# Reviewing antibody mutations against a helix-hairpin-helix protein

Glycine-rich loops offer a binder little besides backbone, and the charged helices beside them make a misplaced polar group costly to bury. That was the problem at this site on a helix-hairpin-helix DNA-binding motif class 1 domain-containing protein from Streptococcaceae.

Target sequence: MRLTSTTGKLNINKASLSELQEISGIGAKRAQDIIDTRDSRGGFKKLEDLKEVSGIGEKTLERLKEAIRLD

Starting antibody Fv: VH: EVQLVESGGGLVQPGGSLRLSCVASGFTFSSFDMNWVRQAPGKGLEWLSYISHNGITIYYADSVKGRFTISRDNAKNSMYLQMNSLRAEDTAVYYCVRQRGSGDDPPDPDNLASWGQGTLVTVSS VL: DIVMTQSPLSLPVTPGEPASISCRSSQSVDFLGFILLDWYLQKPGQSPQLLIYLVSNRASGVPDRFSGSGSGTDFTLKISRVEAEDVGVYYCMQDYQPSTFGQGTRLEIK

In silico complex, binder last:
């Protein structure tokens, strides 16, 4: 079960490691990579910034956008 | 043409240290995650370490954690492996490996994984 | 770590006959709909070279007698008609977590 606030989407800048792993196709490594990148840059300003995360490119970002949002 | 050229291998005594280098050309080095992989004589492939394109995320295999340090210098198109406290079982050919593109989704043929020729490290008295 | 298990580990084949190599991952390697499973061939005396990426896509220059397939955690590399140049060690590899390799399958002409 996933808890989300606005559109059923997870806030990528506030999500915990365990919340990220609830996204289908996101395991512990990928969730930690997202958090590490988020922390190093002081948060994501645009969803396109997620391409800085290992393994996230244009198509993977499109799939990820179905599950996440920014505030 | 993608090229990865490893250097710094050689003969070293147990307990010694060695620094491997990998110089990249033919692609935008700063856009690609990189790995070190080794192969002991007559054995299979063993992944050792990973470093993300921006250097933020680093992983090590348990067999080398605490002894080996991966780093990269994107301005010099180079990746390094500092190997300390070397043991006989570290004897292997060490490969620099460009991971499939992280900034471009497959199946772009120009973003496929690529391997260097390897550099031999021999740890022997 | 994700453990990759190959079978068989030794595969003697008569030239012109098909060959099949199995690879199983200990857990899912699905990253947002991309199955991060690749196959490598290491010919004698050479560095490994990419053969198949993302389960079923042939790398540049790989003959169409090579094909990959799989679902869930079970993956297969097939060679429809083995040729002498196909000898070497075949590795499956996952790239979902830090990369890990199968044990290798040594293909030899008998």
């Amino acid at each position: 079960m996933r808890l989300t606030s606005t559109t059923g989407k997870l806030n990528i800048n506030k999500a915990s490691l365990s919340e990220l792993q609830e996204i289908s196709g996101i395991g512990a490594k990928r969730a930690q990579d997202i958090i590490d990148t988020r922390d190093s840059r002081g948060g994501f300003k645009k969803l396109e910034d997620l391409k800085e995360v290992s393994g996230i490119g244009e198509k993977t970002l499109e799939r990820l956008k179905e599950a996440i949002r920014l505030d | 043409e993608v090229q990865l050229v490893e250097s710094g291998g050689g003969l070293v005594q147990p307990g010694g240290s060695l620094r491997l280098s990998c110089v990249a050309s033919g692609f935008t080095f700063s856009s690609f995650d990189m790995n070190w992989v080794r192969q002991a004589p007559g054995k299979g492939l063993e992944w050792l370490s990973y470093i993300s394109h921006n250097g933020i995320t680093i992983y090590y295999a348990d067999s080398v954690k605490g002894r080996f340090t991966i780093s990269r210098d994107n301005a010099k198109n180079s990746m390094y492996l500092q190997m300390n406290s070397l043991r006989a079982e570290d004897t292997a050919v060490y490969y620099c490996v460009r991971q499939r593109g992280s900034g471009d989704d497959p199946p772009d043929p120009d973003n496929l994984a690529s391997w260097g020729q390897g550099t031999l490290v021999t740890v022997s008295s | 770590d994700i453990v990759m298990t190959q079978s068989p580990l030794s595969l003697p084949v008569t030239p012109g006959e098909p060959a099949s190599i199995s690879c199983r991952s200990s857990q899912s390697v699905d990253f947002l709909g991309f199955i991060l499973l690749d196959w490598y061939l290491q010919k004698p005396g050479q560095s490994p070279q990419l053969l198949i990426y993302l389960v079923s896509n042939r790398a540049s220059g790989v003959p169409d007698r090579f094909s990959g397939s799989g679902s869930g955690t079970d993956f297969t590399l097939k060679i429809s008609r083995v040729e002498a140049e196909d000898v070497g060690v075949y590795y499956c590899m996952q790239d979902y977590q830090p990369s890990t390799f199968g044990q290798g399958t040594r293909l030899e002409i008998k």

All structures and binding outcomes here were predicted by computer, and none was measured. Numbering is sequential along each chain. Antibody residues are marked VH or VL, and unmarked residues belong to the target. Each candidate was built from and compared with the working design, the best at that point.

## VH Asn54 to Phe and Ile56 to Leu

In CDR-H2, VH Asn54 grazed target Glu52, while VH Ile56 rested on Asp36 and Ser40. The pair was evaluated for binding, and the prediction was unfavorable. VH Phe54 reached Thr37, but VH Leu56 kept only Asp36. VH Asp33 also came close to target Asp33, suggesting charge repulsion.

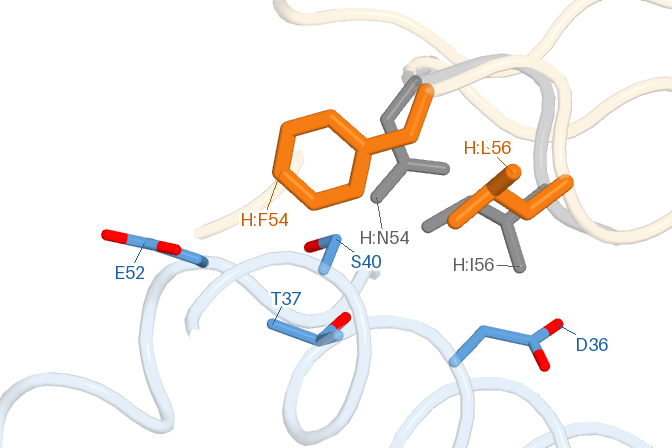
VH Asn54 to Phe and Ile56 to Leu near target Asp36, Thr37, Ser40 and Glu52, with old side chains gray, new ones orange and the target blue. Each close-up shows one of several predicted models, with close polar atoms joined by dashes; a bond that most other predictions lack is treated as absent in the text.

## VL Phe31 to Ile, Phe34 to Trp and Tyr96 to Glu

In CDR-L1, VL Phe31 lay against target Arg30, Gly55 and Thr60, and VL Phe34 against Lys59 and Thr60. VL Tyr96, in CDR-L3, covered Gly27 and hydrogen-bonded to its backbone. Predicted affinity fell sharply. No reliable binding mode emerged, perhaps because so much aromatic packing changed at once.

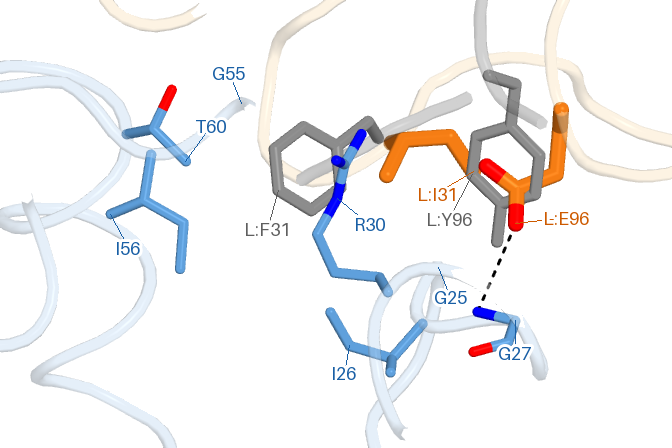
VL Phe31 to Ile and Tyr96 to Glu beside target Gly27, Arg30, Gly55 and Thr60.

## VH Tyr59 to Met; VL Phe31 to Ile and Asp95 to Glu

VH Tyr59 (CDR-H2) leaned on target Lys29, VL Phe31 on Arg30, Gly55 and Thr60, and the backbone of VL Asp95 (CDR-L3) bonded to Arg30. The computed effect was strongly detrimental. The complex could not be modelled confidently; losing flat rings was a plausible cause.

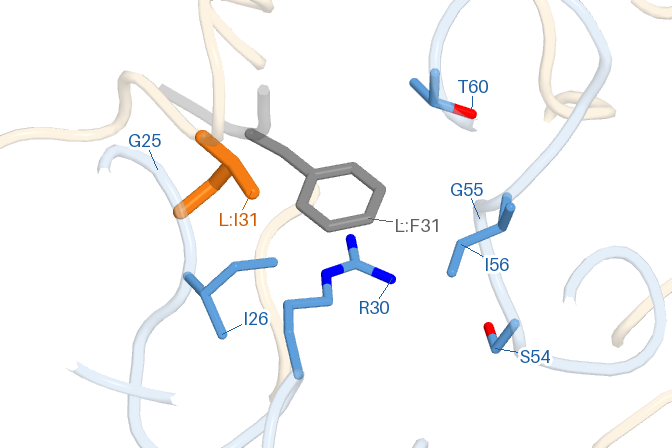
VL Phe31 to Ile, overlaid on the earlier pose near target Arg30, Gly55 and Thr60.

## VL Phe34 to Tyr and Leu36 to Phe

VL Phe34 contacted target Lys59 and Thr60, while its CDR-L1 neighbor VL Leu36 skimmed Arg30. The predicted call was very unfavorable, with no dependable pose. Both mutations added bulk, which may have crowded the loop.

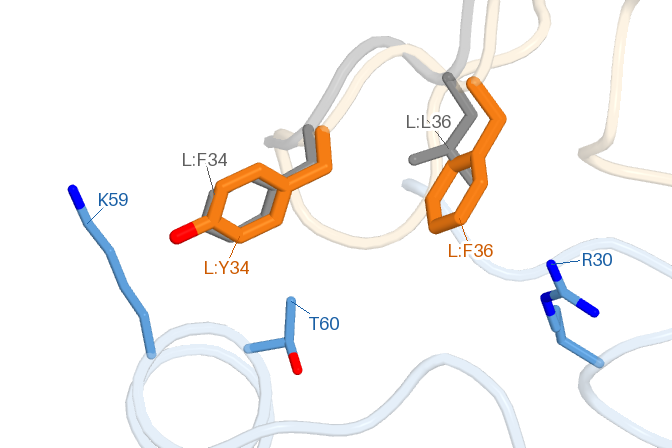
VL Phe34 to Tyr and Leu36 to Phe near target Arg30, Lys59 and Thr60.

## VH Thr57 to Ser and Gly103 to Tyr; VL Gln97 to Asp

All three had marginal contacts: VH Thr57 (CDR-H2) with target Asp33 and Asp36, VH Gly103 (CDR-H3) with Ile56 and Gly57, and VL Gln97 (CDR-L3) with Lys29. Predicted affinity improved, and this became the working design.

VH Ser57 hydrogen-bonded to both aspartates, and VL Asp97 to the Lys29 backbone. VH Tyr103 packed against Gly55 and formed a backbone-to-backbone bond with it. A small hydroxyl suits carboxylates and a ring can lie close over glycine, though no mutation could be credited alone.

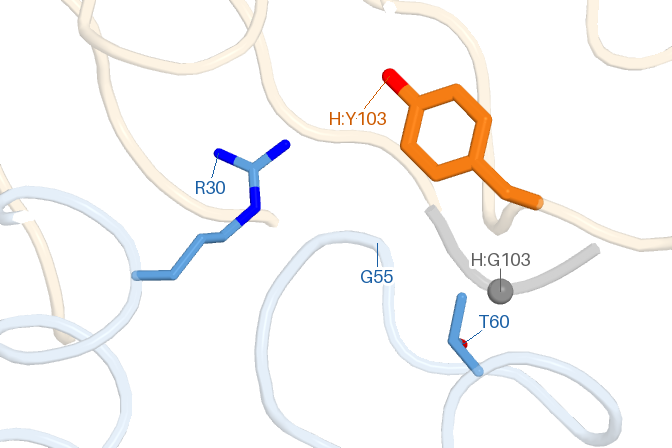
VH Gly103 to Tyr beside target Arg30, Gly55 and Thr60.

## VH Ser102 to Asn; VL Asp30 to Leu

VH Ser102 (CDR-H3) sat against target Gly55, and VL Asp30 (CDR-L1) brushed Gly25. The modelled effect on binding was detrimental. VH Asn102 shifted to Gly57, VL Leu30 gained nothing, and VH Ile56 left Ser40. Exposing a leucine without a packing partner may have contributed.

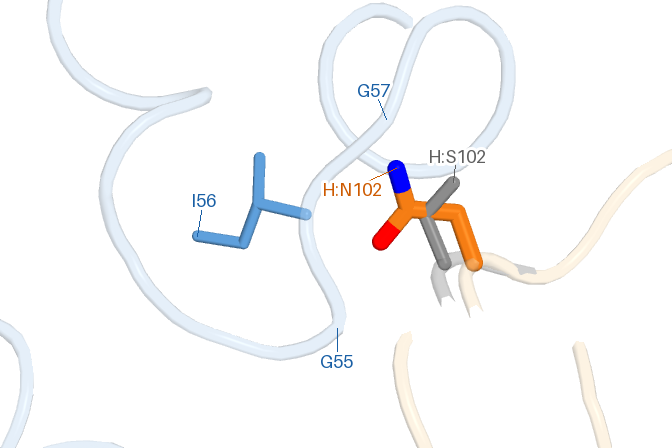
VH Ser102 to Asn near target Gly55, Ile56 and Gly57.

## VH Ser102 to Asn; VL Phe31 to Trp, Leu32 to Ser and Asp95 to Arg

VH Ser102 and VL Phe31 shared target Gly55, and VL Asp95 bonded to Arg30. VL Leu32 (CDR-L1) met Ile26, Thr60 and Leu64, its backbone bonding to Arg63. The prediction for this candidate was unfavorable.

VL Trp31 spread onto Gly25, Ile26 and Ile56, but VL Ser32 gave up Ile26 and Leu64, and VH Asn102 made only faint contact. VL Arg95 kept the backbone bond while putting positive charge near Arg30. These costs probably outweighed the larger ring's reach.

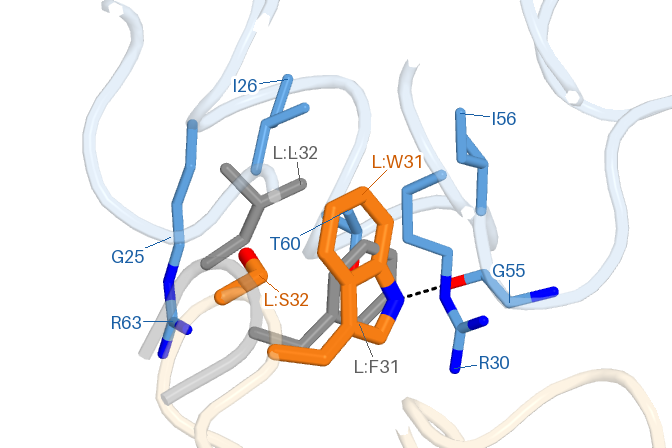
VL Phe31 to Trp and Leu32 to Ser near target Ile26, Gly55, Thr60 and Arg63.

## VH Tyr103 to Trp; VL Asp30 to Ser, Phe31 to Ser and Phe34 to Asn

VH Tyr103 and VL Phe31 both covered target Gly55, VL Phe34 lay on Lys59 and Thr60, and VL Asp30 grazed Gly25. Expected affinity was greatly reduced, and no convincing complex formed. Small polar residues presumably could not replace the phenylalanines' surface.

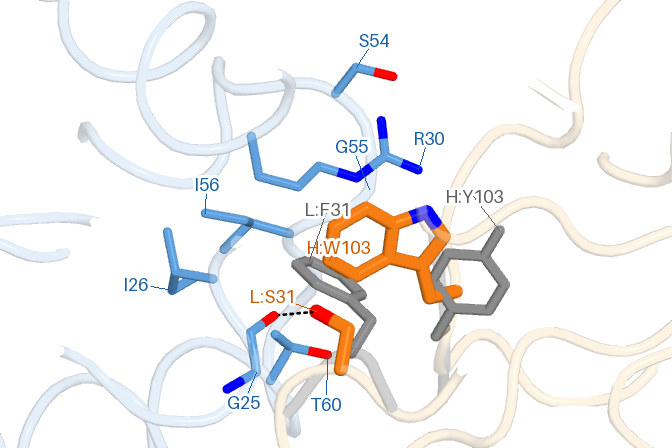
VH Tyr103 to Trp and VL Phe31 to Ser around target Arg30, Gly55 and Thr60.

## VH Ser57 to Asn; VL Leu32 to Trp and Asp97 to Gln

VH Ser57 bonded to target Asp33 and Asp36, VL Asp97 bonded to Lys29, and VL Leu32 met Ile26, Thr60 and Leu64. The predicted effect was detrimental. VL Trp32 extended to Ser24 and bonded to its backbone, but VH Asn57 and VL Gln97 lost their hydrogen bonds. Wider packing apparently did not compensate.

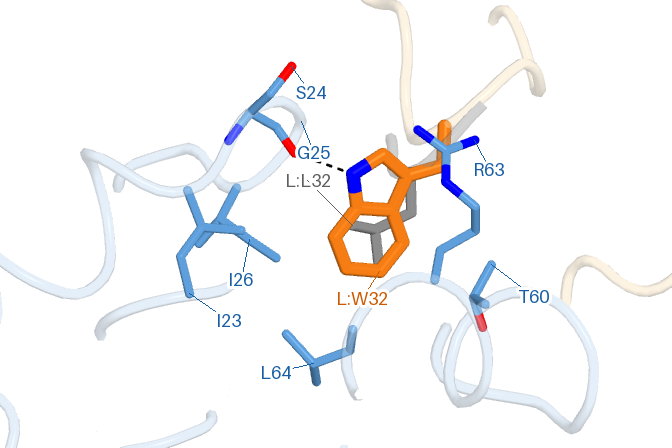
VL Leu32 to Trp among target Ser24, Ile26, Thr60, Arg63 and Leu64.

## VH Ile56 to Tyr and Asp105 to Gly; VL Phe31 to Leu and Tyr96 to Gly

VH Ile56 touched target Asp36 and Ser40, and VH Asp105 (CDR-H3) touched Lys59. VL Phe31 spanned Arg30, Gly55 and Thr60, while VL Tyr96 covered Gly25 and Gly27 and bonded to Gly27 and Arg30. The computed call was strongly unfavorable.

VH Tyr56 traded Asp36 for Thr37, VL Leu31 lost Thr60, and both new glycines largely disengaged. The interface had probably shed too much surface.

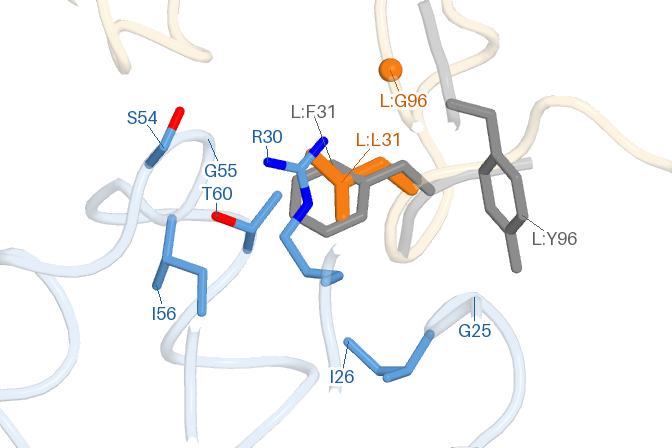
VL Phe31 to Leu and Tyr96 to Gly near target Gly25, Arg30, Gly55 and Thr60.

## VH Ser57 to Gly; VL Tyr96 to Pro

VH Ser57 held target Asp33 and Asp36, and VL Tyr96 held the Gly25 to Gly27 loop. Predicted affinity dropped steeply, leaving no trustworthy pose. Both mutations removed a hydroxyl, and proline may also have constrained CDR-L3.

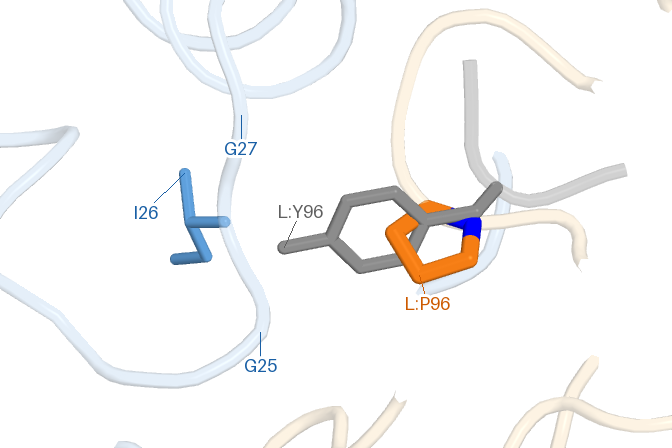
VL Tyr96 to Pro beside target Gly25, Ile26 and Gly27.

## VH Asp105 to Pro; VL Leu32 to Ile and Tyr96 to Pro

VH Asp105 contacted target Lys59, VL Leu32 reached Ile26, Thr60 and Leu64, and VL Tyr96 lay over Gly25 and Gly27. The modelled effect was severely detrimental. The prolines made backbone bonds, VH Pro105 to Lys59 and VL Pro96 to Lys29, but VL Ile32 lost Ile26. Uncovering that target loop likely mattered.

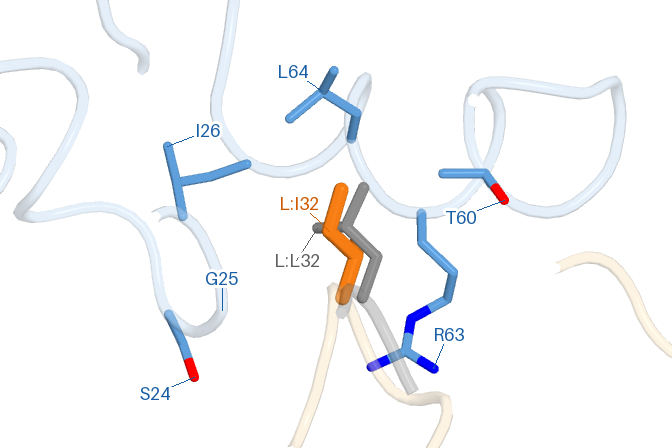
VL Leu32 to Ile near target Ile26, Thr60, Arg63 and Leu64.

## VH Ser57 to Lys; VL Phe34 to Thr

VH Ser57 bonded to target Asp33 and Asp36, while VL Phe34 rested on Lys59 and Thr60. The prediction was very unfavorable. VH Lys57 formed salt bridges with both aspartates and VL Thr34 bonded to Arg63, yet the phenylalanine's packing disappeared, as did that of VH Ile56. Salt bridges pay to shed water and may not have repaid those losses.

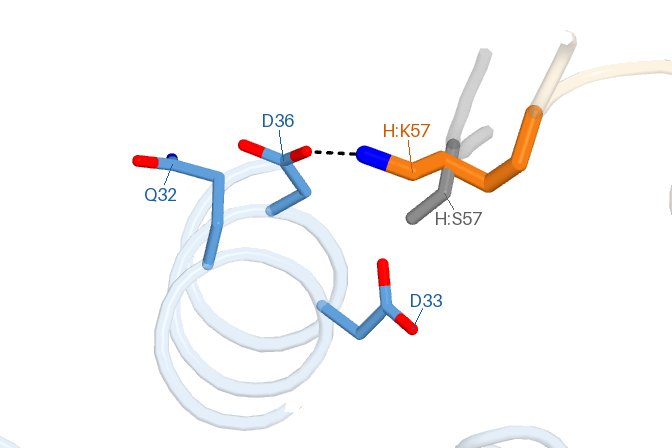
VH Ser57 to Lys facing target Gln32, Asp33 and Asp36.

## VH Asn54 to Asp, Ile56 to Asp and Tyr103 to Leu; VL Phe31 to Tyr

VH Asn54 bordered target Glu52, VH Ile56 met Asp36 and Ser40, and both rings lay on Gly55. Computed affinity was much lower, with no credible docking. The new carboxylates may have been repelled by Glu52 and Asp36.

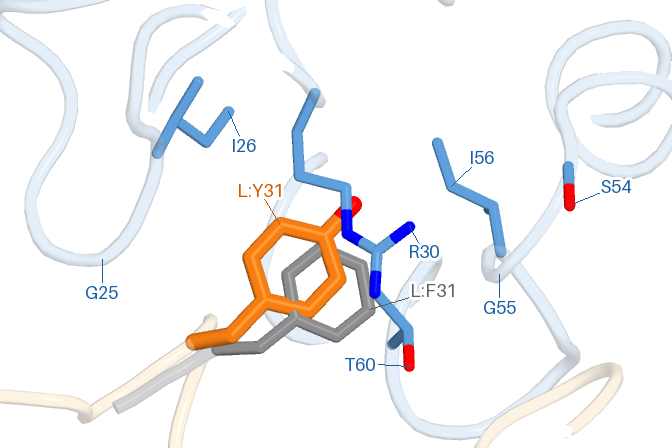
VL Phe31 to Tyr near target Arg30, Gly55 and Thr60.

## VH Asp33 to Glu; VL Tyr96 to Asn

VH Asp33 (CDR-H1) hydrogen-bonded to target Ser54, and VL Tyr96 covered Gly25 and Gly27. The predicted effect was strongly detrimental. VH Glu33 gained salt bridges to Lys29 and Arg30, but lost the Ser54 bond and approached target Asp33. VL Asn96 scarcely engaged, so repulsion and lost ring packing were both plausible causes.

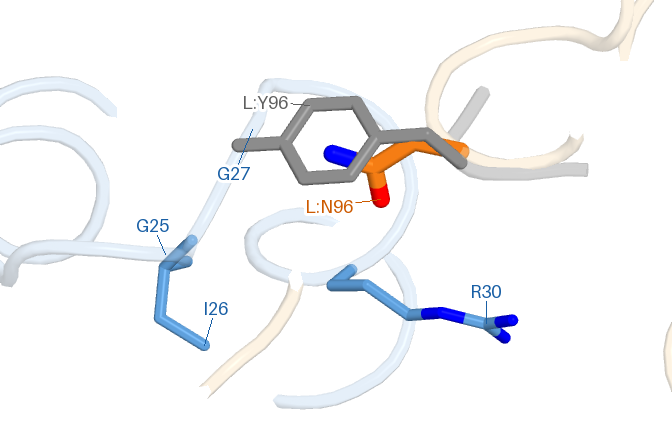
VL Tyr96 to Asn near target Gly25, Gly27 and Arg30.

## VH Gly101 to Ala; VL Val55 to Ala

Neither VH Gly101 (CDR-H3) nor VL Val55 (CDR-L2) touched the target consistently. The predicted call was favorable, and both mutations entered the working design. VH Ala101 only brushed Gly55, VL Ala55 stayed clear, and VH Ser57 and Tyr103 lost their bonds to Asp36 and Gly55, respectively. The contacts did not explain the gain.

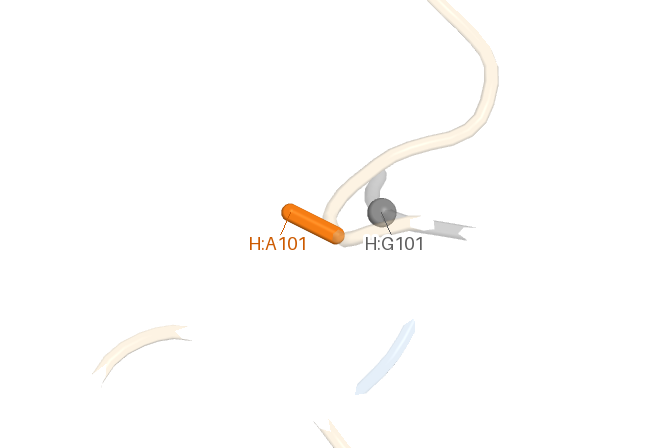
VH Gly101 to Ala, with no target residue close enough to draw.

## VH Ile56 to Gln and Ser57 to Asn; VL Phe31 to Ser

VH Ile56 met target Asp36 and Ser40, VH Ser57 bonded to Asp33, and VL Phe31 lay among Ile26, Arg30, Gly55 and Thr60. Predicted affinity was far lower. No pose was convincing, possibly because nonpolar contacts on both chains had turned polar.

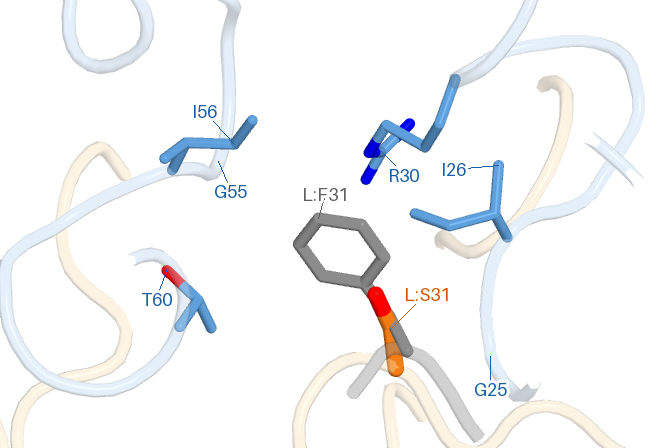
VL Phe31 to Ser, overlaid on the earlier pose near target Ile26, Arg30, Gly55 and Thr60.

## VH His53 to Tyr and Ser102 to Asn; VL Pro98 to Leu and Ser99 to Ile

VH His53 (CDR-H2) bonded to the target Glu52 backbone, and VH Ser102 skimmed Gly55 and Gly57. In CDR-L3, VL Pro98 touched Lys29, while VL Ser99 had no stable contact. The computed effect was favorable, and all four mutations were kept.

VH Tyr53 retained the bond and added packing on Glu52, VL Leu98 stayed on Lys29, and VH Ser57 regained Asp36. VH Asn102 and VL Ile99 made no lasting contact. The added packing may have helped, but was not tested alone.

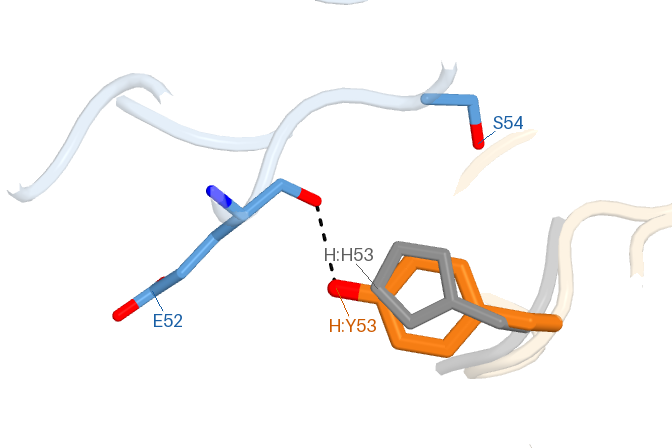
VH His53 to Tyr beside target Glu52 and Ser54.

## What this target wants from a binder

That last candidate was the best overall, predicted to bind far better than the start, with a confidently modelled interface.

Final design: VH: EVQLVESGGGLVQPGGSLRLSCVASGFTFSSFDMNWVRQAPGKGLEWLSYISYNGISIYYADSVKGRFTISRDNAKNSMYLQMNSLRAEDTAVYYCVRQRANYDDPPDPDNLASWGQGTLVTVSS VL: DIVMTQSPLSLPVTPGEPASISCRSSQSVDFLGFILLDWYLQKPGQSPQLLIYLASNRASGVPDRFSGSGSGTDFTLKISRVEAEDVGVYYCMQDYDLITFGQGTRLEIK

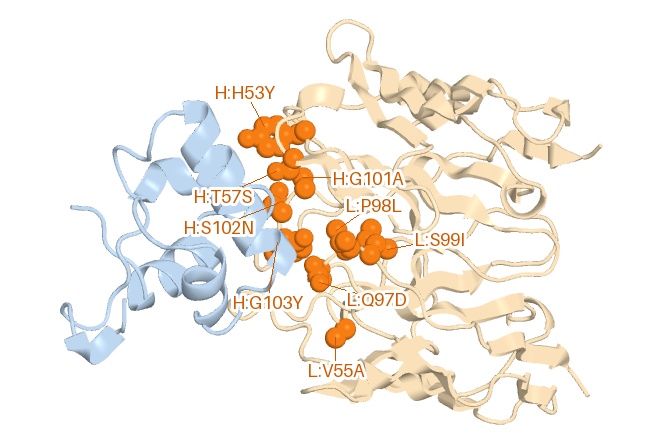
The final complex, with the target pale blue, the antibody pale orange and mutated side chains as orange spheres.

The predictions favored rings over the target's glycine-rich loops: VL Tyr96 on Gly25 and Gly27, and VL Phe31 and VH Tyr103 on Gly55. Beside them, VL Leu32 covered Ile26, and VL Phe34 covered Lys59 and Thr60. Every candidate replacing any of these five fared worse, even with another aromatic, although other mutations always came along.

Around target Asp33 and Asp36, the favored arrangement was small, polar VH Ser57 between nonpolar VH Ile56 and aromatic VH Tyr59. VH Asp33 and Tyr50 supplied hydrogen bonds to Ser54, and VH Tyr53 engaged Glu52. VL Asp97 bonded to the backbone of Lys29, VL Leu98 packed against that lysine, and VL Asp95 held Arg30 through its own backbone.

The predictions argued against shrinking the VL aromatics, adding carboxylates near the target's acidic residues, and trading packing for salt bridges. They favored adding contacts at weakly engaged positions while leaving the aromatic contacts intact.